# Fitting a nanobody to a bacterial WbqC family protein

How does one binder satisfy a surface that is greasy, polar and charged all at once? This site on a bacterial WbqC family protein is built mostly from loops, where aromatic rings sit among lysines, arginines and exposed backbone. A side chain that covers a ring may also bury a polar group that needs a partner.

Our binder is a 120-residue nanobody. Its structures and binding changes all come from computation, with nothing measured at the bench.

Target: MKIAIMQPYIFPYIGYFQLINAADIFVIYDDVNYIKQGWINRNYILANGKRQLITLELKGASSFKLINEITLGRNRKKLIKTIFQAYTKAPYFSEVFPLIEKILDFKNENLAAYITNSLENIIDFLDIRTDLVVSSRIEKSKDLKAQARVLDICRSLKGDAYINLTRGAALYSKDEFNKHSIKLYIIKKKDIAYKQFRNEYIHDLSIIDVLMFNPKDEIKKMLNAYELTE

Starting nanobody: QVQLVESGGGLVQAGGSLRLSCAASGSISVFNLMGWYRQAPGKQREVVATSAIGREPEYADSVKGRFTISRDNDKNTVDLQMNNLKPEDTADYYCRAVTADRFYGQSDYWGQGTQVTVSS

Computed backbone of the complex, before any changes:
């Protein structure tokens, strides 16, 4: 059983979904501290031939709070309009925009729950069968940090492999994972390119861009365009 | 690769001061957050002070007005000035640095810690 653990990211890039697809269980890491100026609530989309930052507004965010203690602000209607304007002429807009609206119209003020719902909707759309679980609902020792906490989560879920996007030899010891009978893998995205509007290709944008410009069957191929290394 | 090295801990009398320093080695020029945590014997590790890029420092209520966090991005250091120390400030103090990457997620780096003992 392969485990992956990652902070919840709003509309993340395709590699995030490659990580979900590669795992049997994906753990949404909602019980770690929120980091200001990070990517939990921000990403880039395509607008006017270049990347444009979009931000999910938060209320009272602090690095002293856990991600699951953060409350949403009030810009969701503005985000819907921004995405509409950016992608209204994209080839798959009619199919994809209702999904984006459903996600952004979700009635929950909790940041972690809101992003969890967004991820659930996108993986359902992409026919990804991975189980999403929420870290705060997993039995684990509260004293453990970093690698030890990851190992404890894997033990609780009966995982025998862990997959991470990080180049984590400095963060994670393969030997320590092996002592717990867990194989440590690093996932690496292969190059992906596709036609956008008339612009030169801008790589590694939000999943929104991938959805808007590609048919579902091509995206499913992209979900497997990675390597696992030990 | 990033390594964090703390210094400046020690034994101090109540009412005294200490300055903790944390130096980050490596080629990373931008940490989204640097901060100090502490762990007293038998207790959970708790956040003391944080400095996020482009934001005002944040402090635990128990240290506000006594502790000051400062960052030097040119030297890749984060310091904690601790004034008017109390016995309840006795703990191991840990430096933390975080990178937030759009592709690789968040990477947490922790120092090995430095002991602060405040005698009454």
């Amino acid at each position: 059983m392969k485990i992956a653990i990652m902070q919840p990211y709003i509309f993340p890039y395709i590699g995030y979904f490659q990580l979900i697809n590669a795992a049997d269980i994906f753990v949404i890491y909602d019980d770690v501290n929120y980091i200001k100026q990070g990517w939990i609530n921000r990403n880039y989309i395509l607008a006017n031939g270049k990347r444009q930052l979009i931000t999910l507004e938060l209320k009272g965010a602090s690095s002293f709070k856990l991600i699951n203690e953060i409350t949403l602000g009030r810009n969701r209607k503005k985000l819907i309009k921004t995405i509409f304007q950016a992608y209204t002429k994209a080839p798959y807009f009619s199919e994809v925009f209702p999904l984006i609206e459903k996600i952004l119209d979700f009635k929950n003020e909790n940041l972690a729950a809101y992003i969890t719902n967004s991820l659930e909707n996108i993986i359902d759309f992409l026919d990804i069968r991975t189980d999403l679980v929420v870290s705060s609902r997993i039995e684990k020792s509260k004293d453990l940090k970093a690698q030890a906490r990851v190992l404890d989560i894997c033990r609780s879920l009966k995982g025998d492999a862990y997959i991470n996007l990080t180049r984590g030899a400095a963060l994670y010891s393969k030997d320590e994972f092996n002592k717990h009978s867990i194989k440590l893998y690093i996932i690496k995205k292969k190059d992906i390119a596709y036609k956008q509007f008339r612009n030169e290709y801008i790589h590694d944008l939000s999943i929104i861009d991938v959805l808007m410009f590609n048919p579902k069957d091509e995206i499913k191929k992209m979900l497997n365009a990675y390597e696992l290394t030990e | 690769q990033v390594q964090l090295v703390e210094s400046g801990g020690g034994l101090v009398q109540a009412g005294g001061s200490l300055r903790l320093s944390c130096a980050a080695s490596g080629s990373i020029s931008v940490f989204n957050l640097m901060g100090w945590y502490r762990q007293a014997p038998g207790k959970q590790r708790e956040v003391v002070a944080t400095s996020a890029i482009g934001r005002e420092p944040e402090y635990a209520d128990s240290v506000k007005g006594r502790f000051t966090i400062s960052r030097d991005n040119d030297k890749n250091t984060v310091d904690l000035q601790m004034n008017n120390l109390k016995p309840e400030d006795t703990a191991d103090y840990y430096c933390r640095a975080v990178t937030a990457d759009r592709f690789y997620g968040q990477s947490d780096y922790w120092g090995q810690g430095t002991q602060v003992t405040v005698s009454s």

Numbering runs sequentially along each chain rather than following an antibody scheme. Every edit is to the binder, and each variant is compared with the reference, the best design so far.

## D101Y

Problem: Binder D101, in CDR3, hydrogen-bonds through its backbone to target Y9. What is the net effect of D101Y on predicted binding?

Solution: A net loss. Tyrosine keeps the backbone bond and rests against target R167, but a negative charge may suit that arginine better than a ring does. We keep D101.

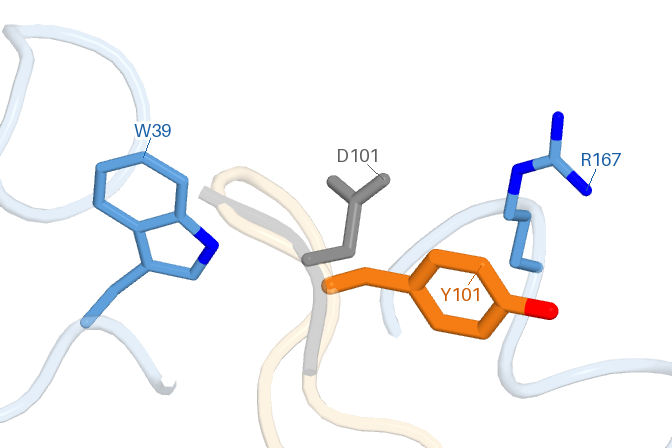
D101Y beside target W39 and R167, with the old side chain gray, the new one orange and target residues blue. Here and below, any dashes link polar atoms that lie close in one sampled model; the discussion ignores those that don't recur across predictions.

## T50Y/E58R

Problem: In CDR2, T50 hydrogen-bonds to target S63 and E58 to target S62 and S63, while both touch target F64. Which way does predicted affinity move with T50Y/E58R?

Solution: Downward. Y50 lies against target S63 and F64, but both positions lose their hydrogen bonds, and R58 brings positive charge near target K36. Either change could outweigh the bonds gained elsewhere. Neither edit stays.

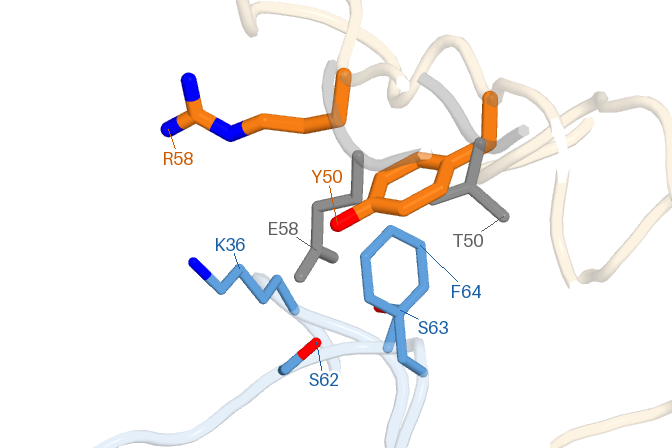
T50Y/E58R with target K36, S62, S63 and F64.

## S107G

Problem: CDR3's S107 only grazes target L171. Does S107G make a better or a worse binder in the model?

Solution: A worse one. Glycine grazes the same leucine, and binder R96 even gains a hydrogen bond to target N33, so the contacts don't explain the drop. Glycine may loosen the loop. Serine stays.

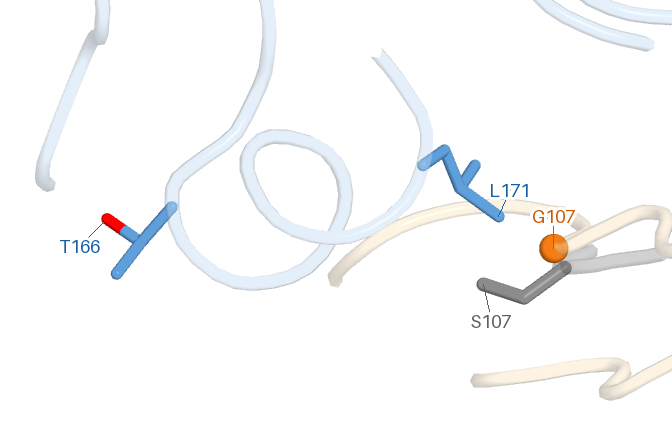
S107G with target T166 and L171.

## R55Y

Problem: R55, in CDR2, lies against target K36. What does R55Y do to computed binding overall?

Solution: It brings a net gain. Tyrosine covers both K36 and Q37 of the target. A neutral ring probably suits the lysine's hydrocarbon stem better than a second positive side chain does. This variant becomes the reference.

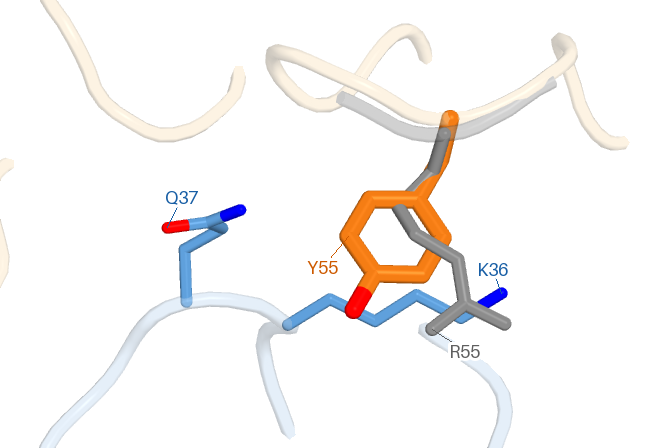
R55Y with target K36 and Q37.

## Y55G/V98P

Problem: Y55 covers target K36 and Q37, and CDR3's V98 touches target I35. Where does Y55G/V98P send predicted affinity?

Solution: Sharply down. G55 makes no lasting contact, while P98 still touches target I35. Losing the ring may hurt, and proline may distort CDR3, but the pair cannot apportion blame. Both edits are dropped.

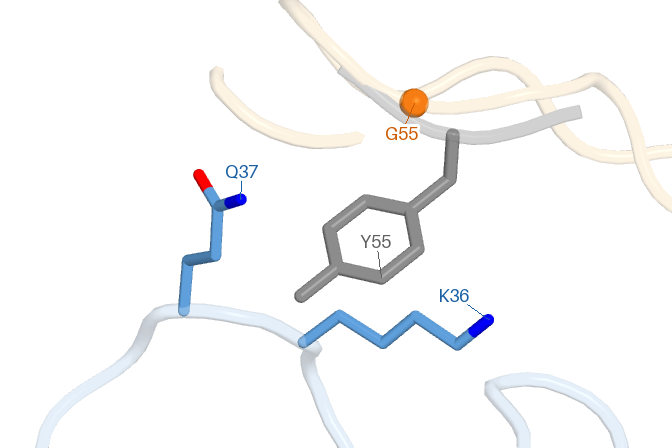
The Y55G edit with target K36 and Q37.

## E58I

Problem: E58 hydrogen-bonds to target S62 and S63, including the S63 backbone, and leans on target F64. Is the E58I variant expected to bind better or worse?

Solution: Far worse. Isoleucine retains only the contact with target F64, and binder Q39 and R45 lose their bonds to target D143. As in T50Y/E58R, the serines lose a hydrogen-bond acceptor, which hydrophobic contact apparently cannot replace. E58 stays.

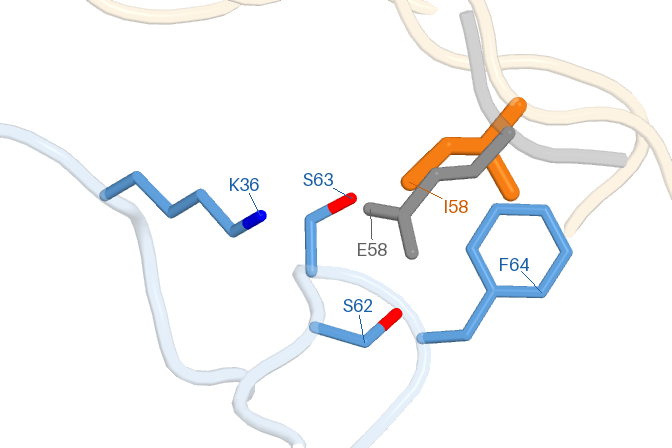
E58I with target K36, S62, S63 and F64.

## L33I/R102S

Problem: CDR1's L33 touches target I35. CDR3's R102 nestles against target W39, N43 and Y44 and hydrogen-bonds to target N43 and the D204 backbone, though it sits near the target's positive R51. What is the predicted net effect of L33I/R102S?

Solution: A large loss, and the model can no longer place the binder reliably. Serine is plausibly too short to do arginine's many jobs, although L33I could contribute. The reference stands.

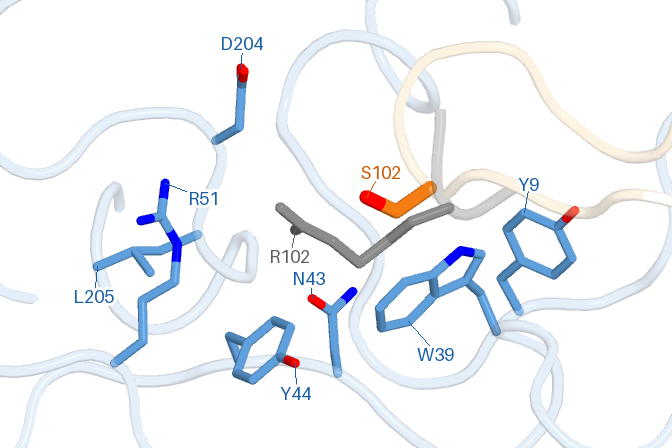
The R102S edit with target W39, N43, Y44, R51 and D204.

## F103Y/Y104K

Problem: In CDR3, F103 rests on target Y13 and D204, and Y104 on target L165 and R167. In which direction does F103Y/Y104K shift computed affinity?

Solution: Downward. Y103 keeps those contacts and shows a backbone bond to target Y13, but K104 trades both its partners for target T166. Replacing a ring with a positive charge near an arginine is the likelier culprit, though neither edit is tested alone. Both are discarded.

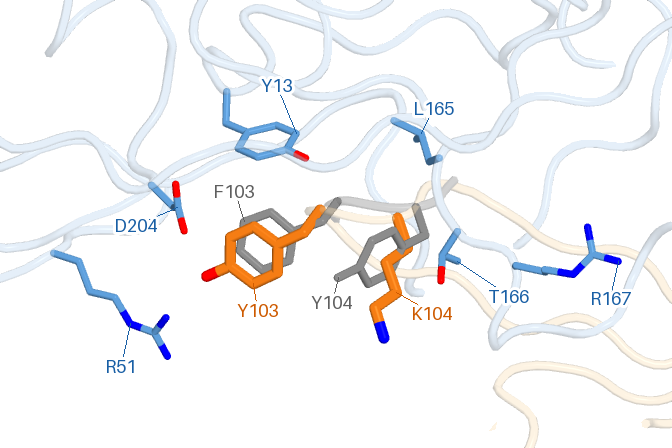
F103Y/Y104K with target Y13, L165, T166, R167 and D204.

## Y59L/G105L

Problem: CDR2's Y59 brushes target F64, and CDR3's G105 brushes target M6, Q7 and Y9. Does the model favor Y59L/G105L or the reference?

Solution: The reference, which we keep. L59 remains peripheral, while L105 reaches target M6 and T166 and pairs its backbone with target L165. However, binder framework residues Y37, Q39 and R45 lose hydrogen bonds to target N33 and D143. The added bulk may nudge the nanobody out of position.

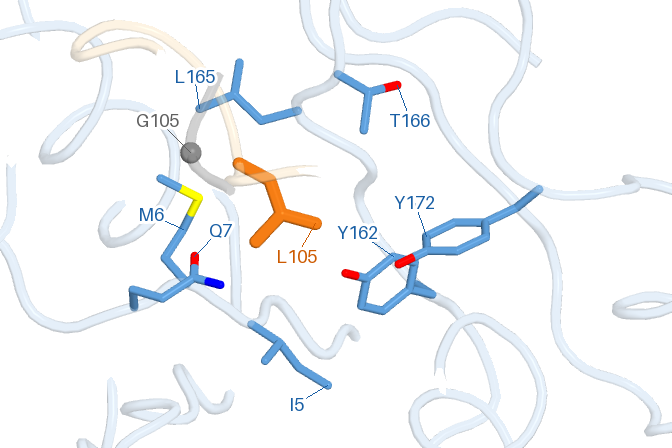
The G105L edit with target M6, Q7, L165 and T166.

## Q106M

Problem: CDR3's Q106 touches target Q7 and I35, and its backbone hydrogen-bonds to that Q7. How does Q106M change predicted binding?

Solution: There is essentially no net effect. Methionine reproduces all these contacts, suggesting that length and shape matter more here than the amide. We retain Q106.

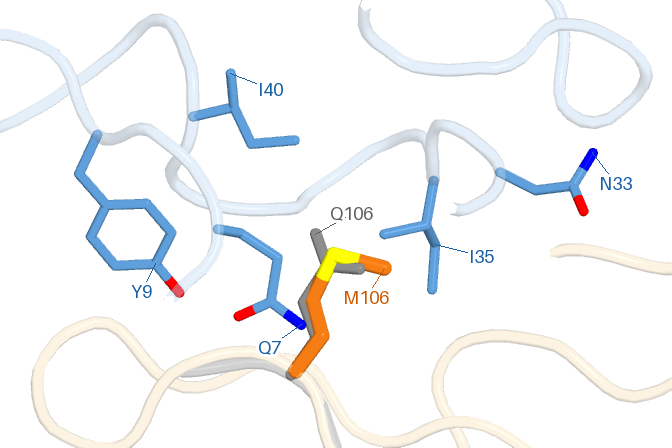
Q106M with target Q7, Y9, N33 and I35.

## Y55G/A100D

Problem: Y55 sits on target K36 and Q37, and CDR3's A100 on target I35. Which way does modelled affinity go with Y55G/A100D?

Solution: It stays about level. G55 again loses contact, but D100 hydrogen-bonds to target Y9 and the W39 backbone, and binder N32 bonds to the target K36 backbone. These gains may offset the missing ring. Evidently, removing it need not cause the steep fall seen with Y55G/V98P. The reference is unchanged.

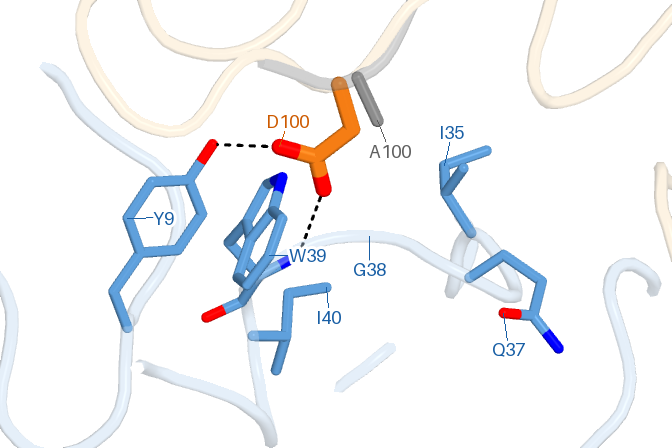
The A100D edit with target Y9, I35, G38 and W39.

## A52D/Y55W

Problem: CDR2's A52 has no stable partner, while nearby Y55 covers target K36 and Q37. Is A52D/Y55W predicted to be a better or a worse binder?

Solution: A better one. D52 touches target K36 and hydrogen-bonds to its backbone and to target S63. W55 covers the same pair as tyrosine, and binder T50 regains a bond to target S63. New polar links and a broader ring could both help, so they share the credit. This is the new reference.

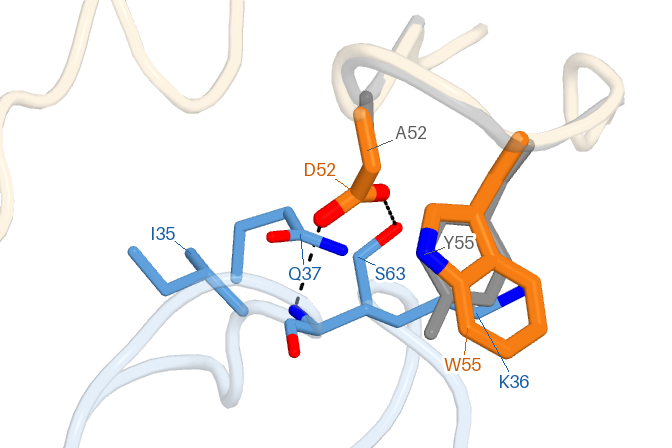
A52D/Y55W with target I35, K36, Q37 and S63.

## S107F

Problem: S107 now rests against target L171. What is the net result of S107F for computed binding?

Solution: Little changes. Phenylalanine touches target G168 as well as L171, while binder Y104 loses contact with target T166, perhaps an even trade. The position seems to tolerate bulk without rewarding it, so serine remains.

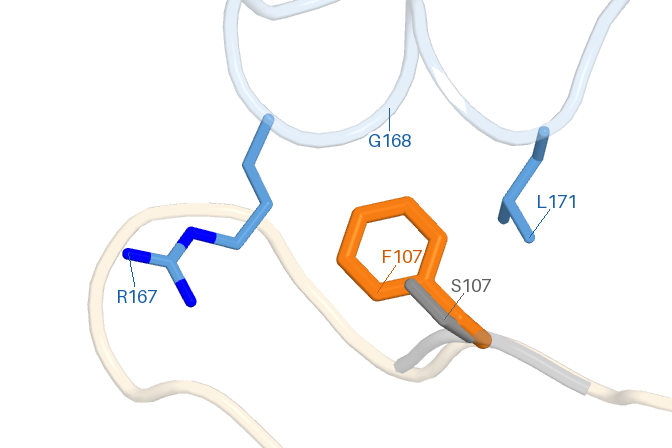
S107F with target R167, G168 and L171.

## T50I/R102Y

Problem: T50 touches target S63 and F64 and hydrogen-bonds to the serine. R102 contacts target W39, N43, Y44 and D204, close to target R51. Where does predicted affinity move with T50I/R102Y?

Solution: It roughly stays put. I50 keeps both neighbors but loses the bond. Y102 preserves arginine's packing and hydrogen bonds, adds target Y13 and removes the like-charge pairing. Position 102 may need reach and a hydrogen-bonding tip more than a charge, though the edits could mask each other. Neither is carried forward.

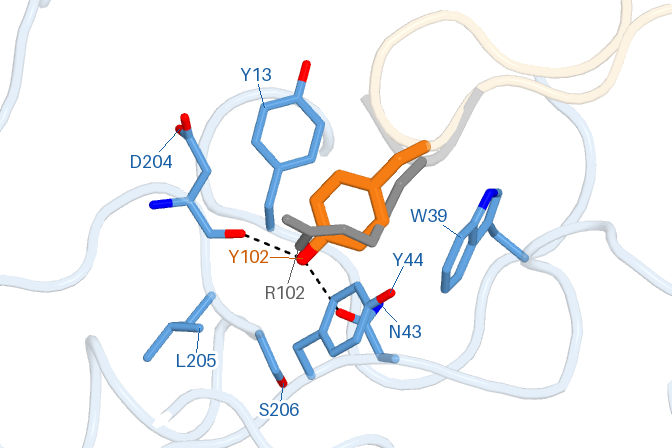
The R102Y edit with target Y13, W39, N43, Y44 and D204.

## A100Y

Problem: In the current reference, A100 just skims target I35, Q37, G38 and W39. Should we expect better or worse binding from A100Y?

Solution: The prediction is worse. Tyrosine presses against target I35, G38 and W39, but binder N32 loses its bond to the target Q37 backbone, and binder T50 and R102 each lose a contact. The ring may crowd a space that accommodates alanine or aspartate. A100 stays.

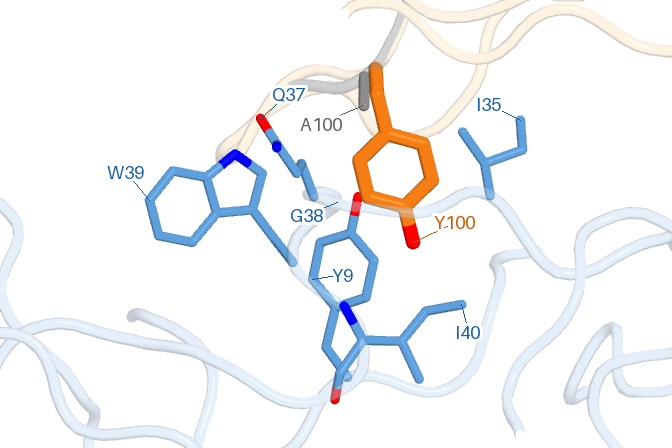
A100Y with target I35, Q37, G38 and W39.

## What this target wants from a binder

The best design is the A52D/Y55W variant, which differs from the start by A52D/R55W. It is predicted to bind far better than the starting nanobody, with a confidently modelled interface.

Final nanobody: QVQLVESGGGLVQAGGSLRLSCAASGSISVFNLMGWYRQAPGKQREVVATSDIGWEPEYADSVKGRFTISRDNDKNTVDLQMNNLKPEDTADYYCRAVTADRFYGQSDYWGQGTQVTVSS

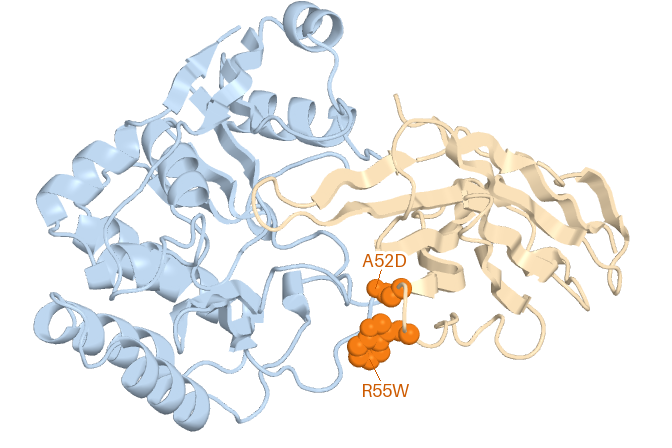
The whole final complex, with the target pale blue, the binder pale orange and side chains that differ from the start as orange spheres.

In CDR2, the predictions favor an aromatic ring at 55 over target K36 and Q37, with acidic hydrogen-bond acceptors at 52 and 58 facing target K36, S62 and S63. E58 has the firmer evidence, since D52 is never tested alone. In the final model it also forms a salt bridge with target K36.

In CDR3, they favor keeping aspartate at 101, a large hydrogen-bonding side chain at 102, and rings at 103 and 104 against target Y13 and L165. Small residues appear to suit 100 and 105, while 106 accepts methionine and 107 phenylalanine without gain. The framework takes part too, with binder Y37, Q39 and R45 bonding to target N33 and D143.

The predictions argue against positive charge beside target K36 or R167, a purely hydrophobic residue at 58 and glycine at 107. Proline at 98 and serine at 102 are suspect, though each appears only with another edit. Extra bulk also deserves caution wherever a new local contact costs hydrogen bonds elsewhere.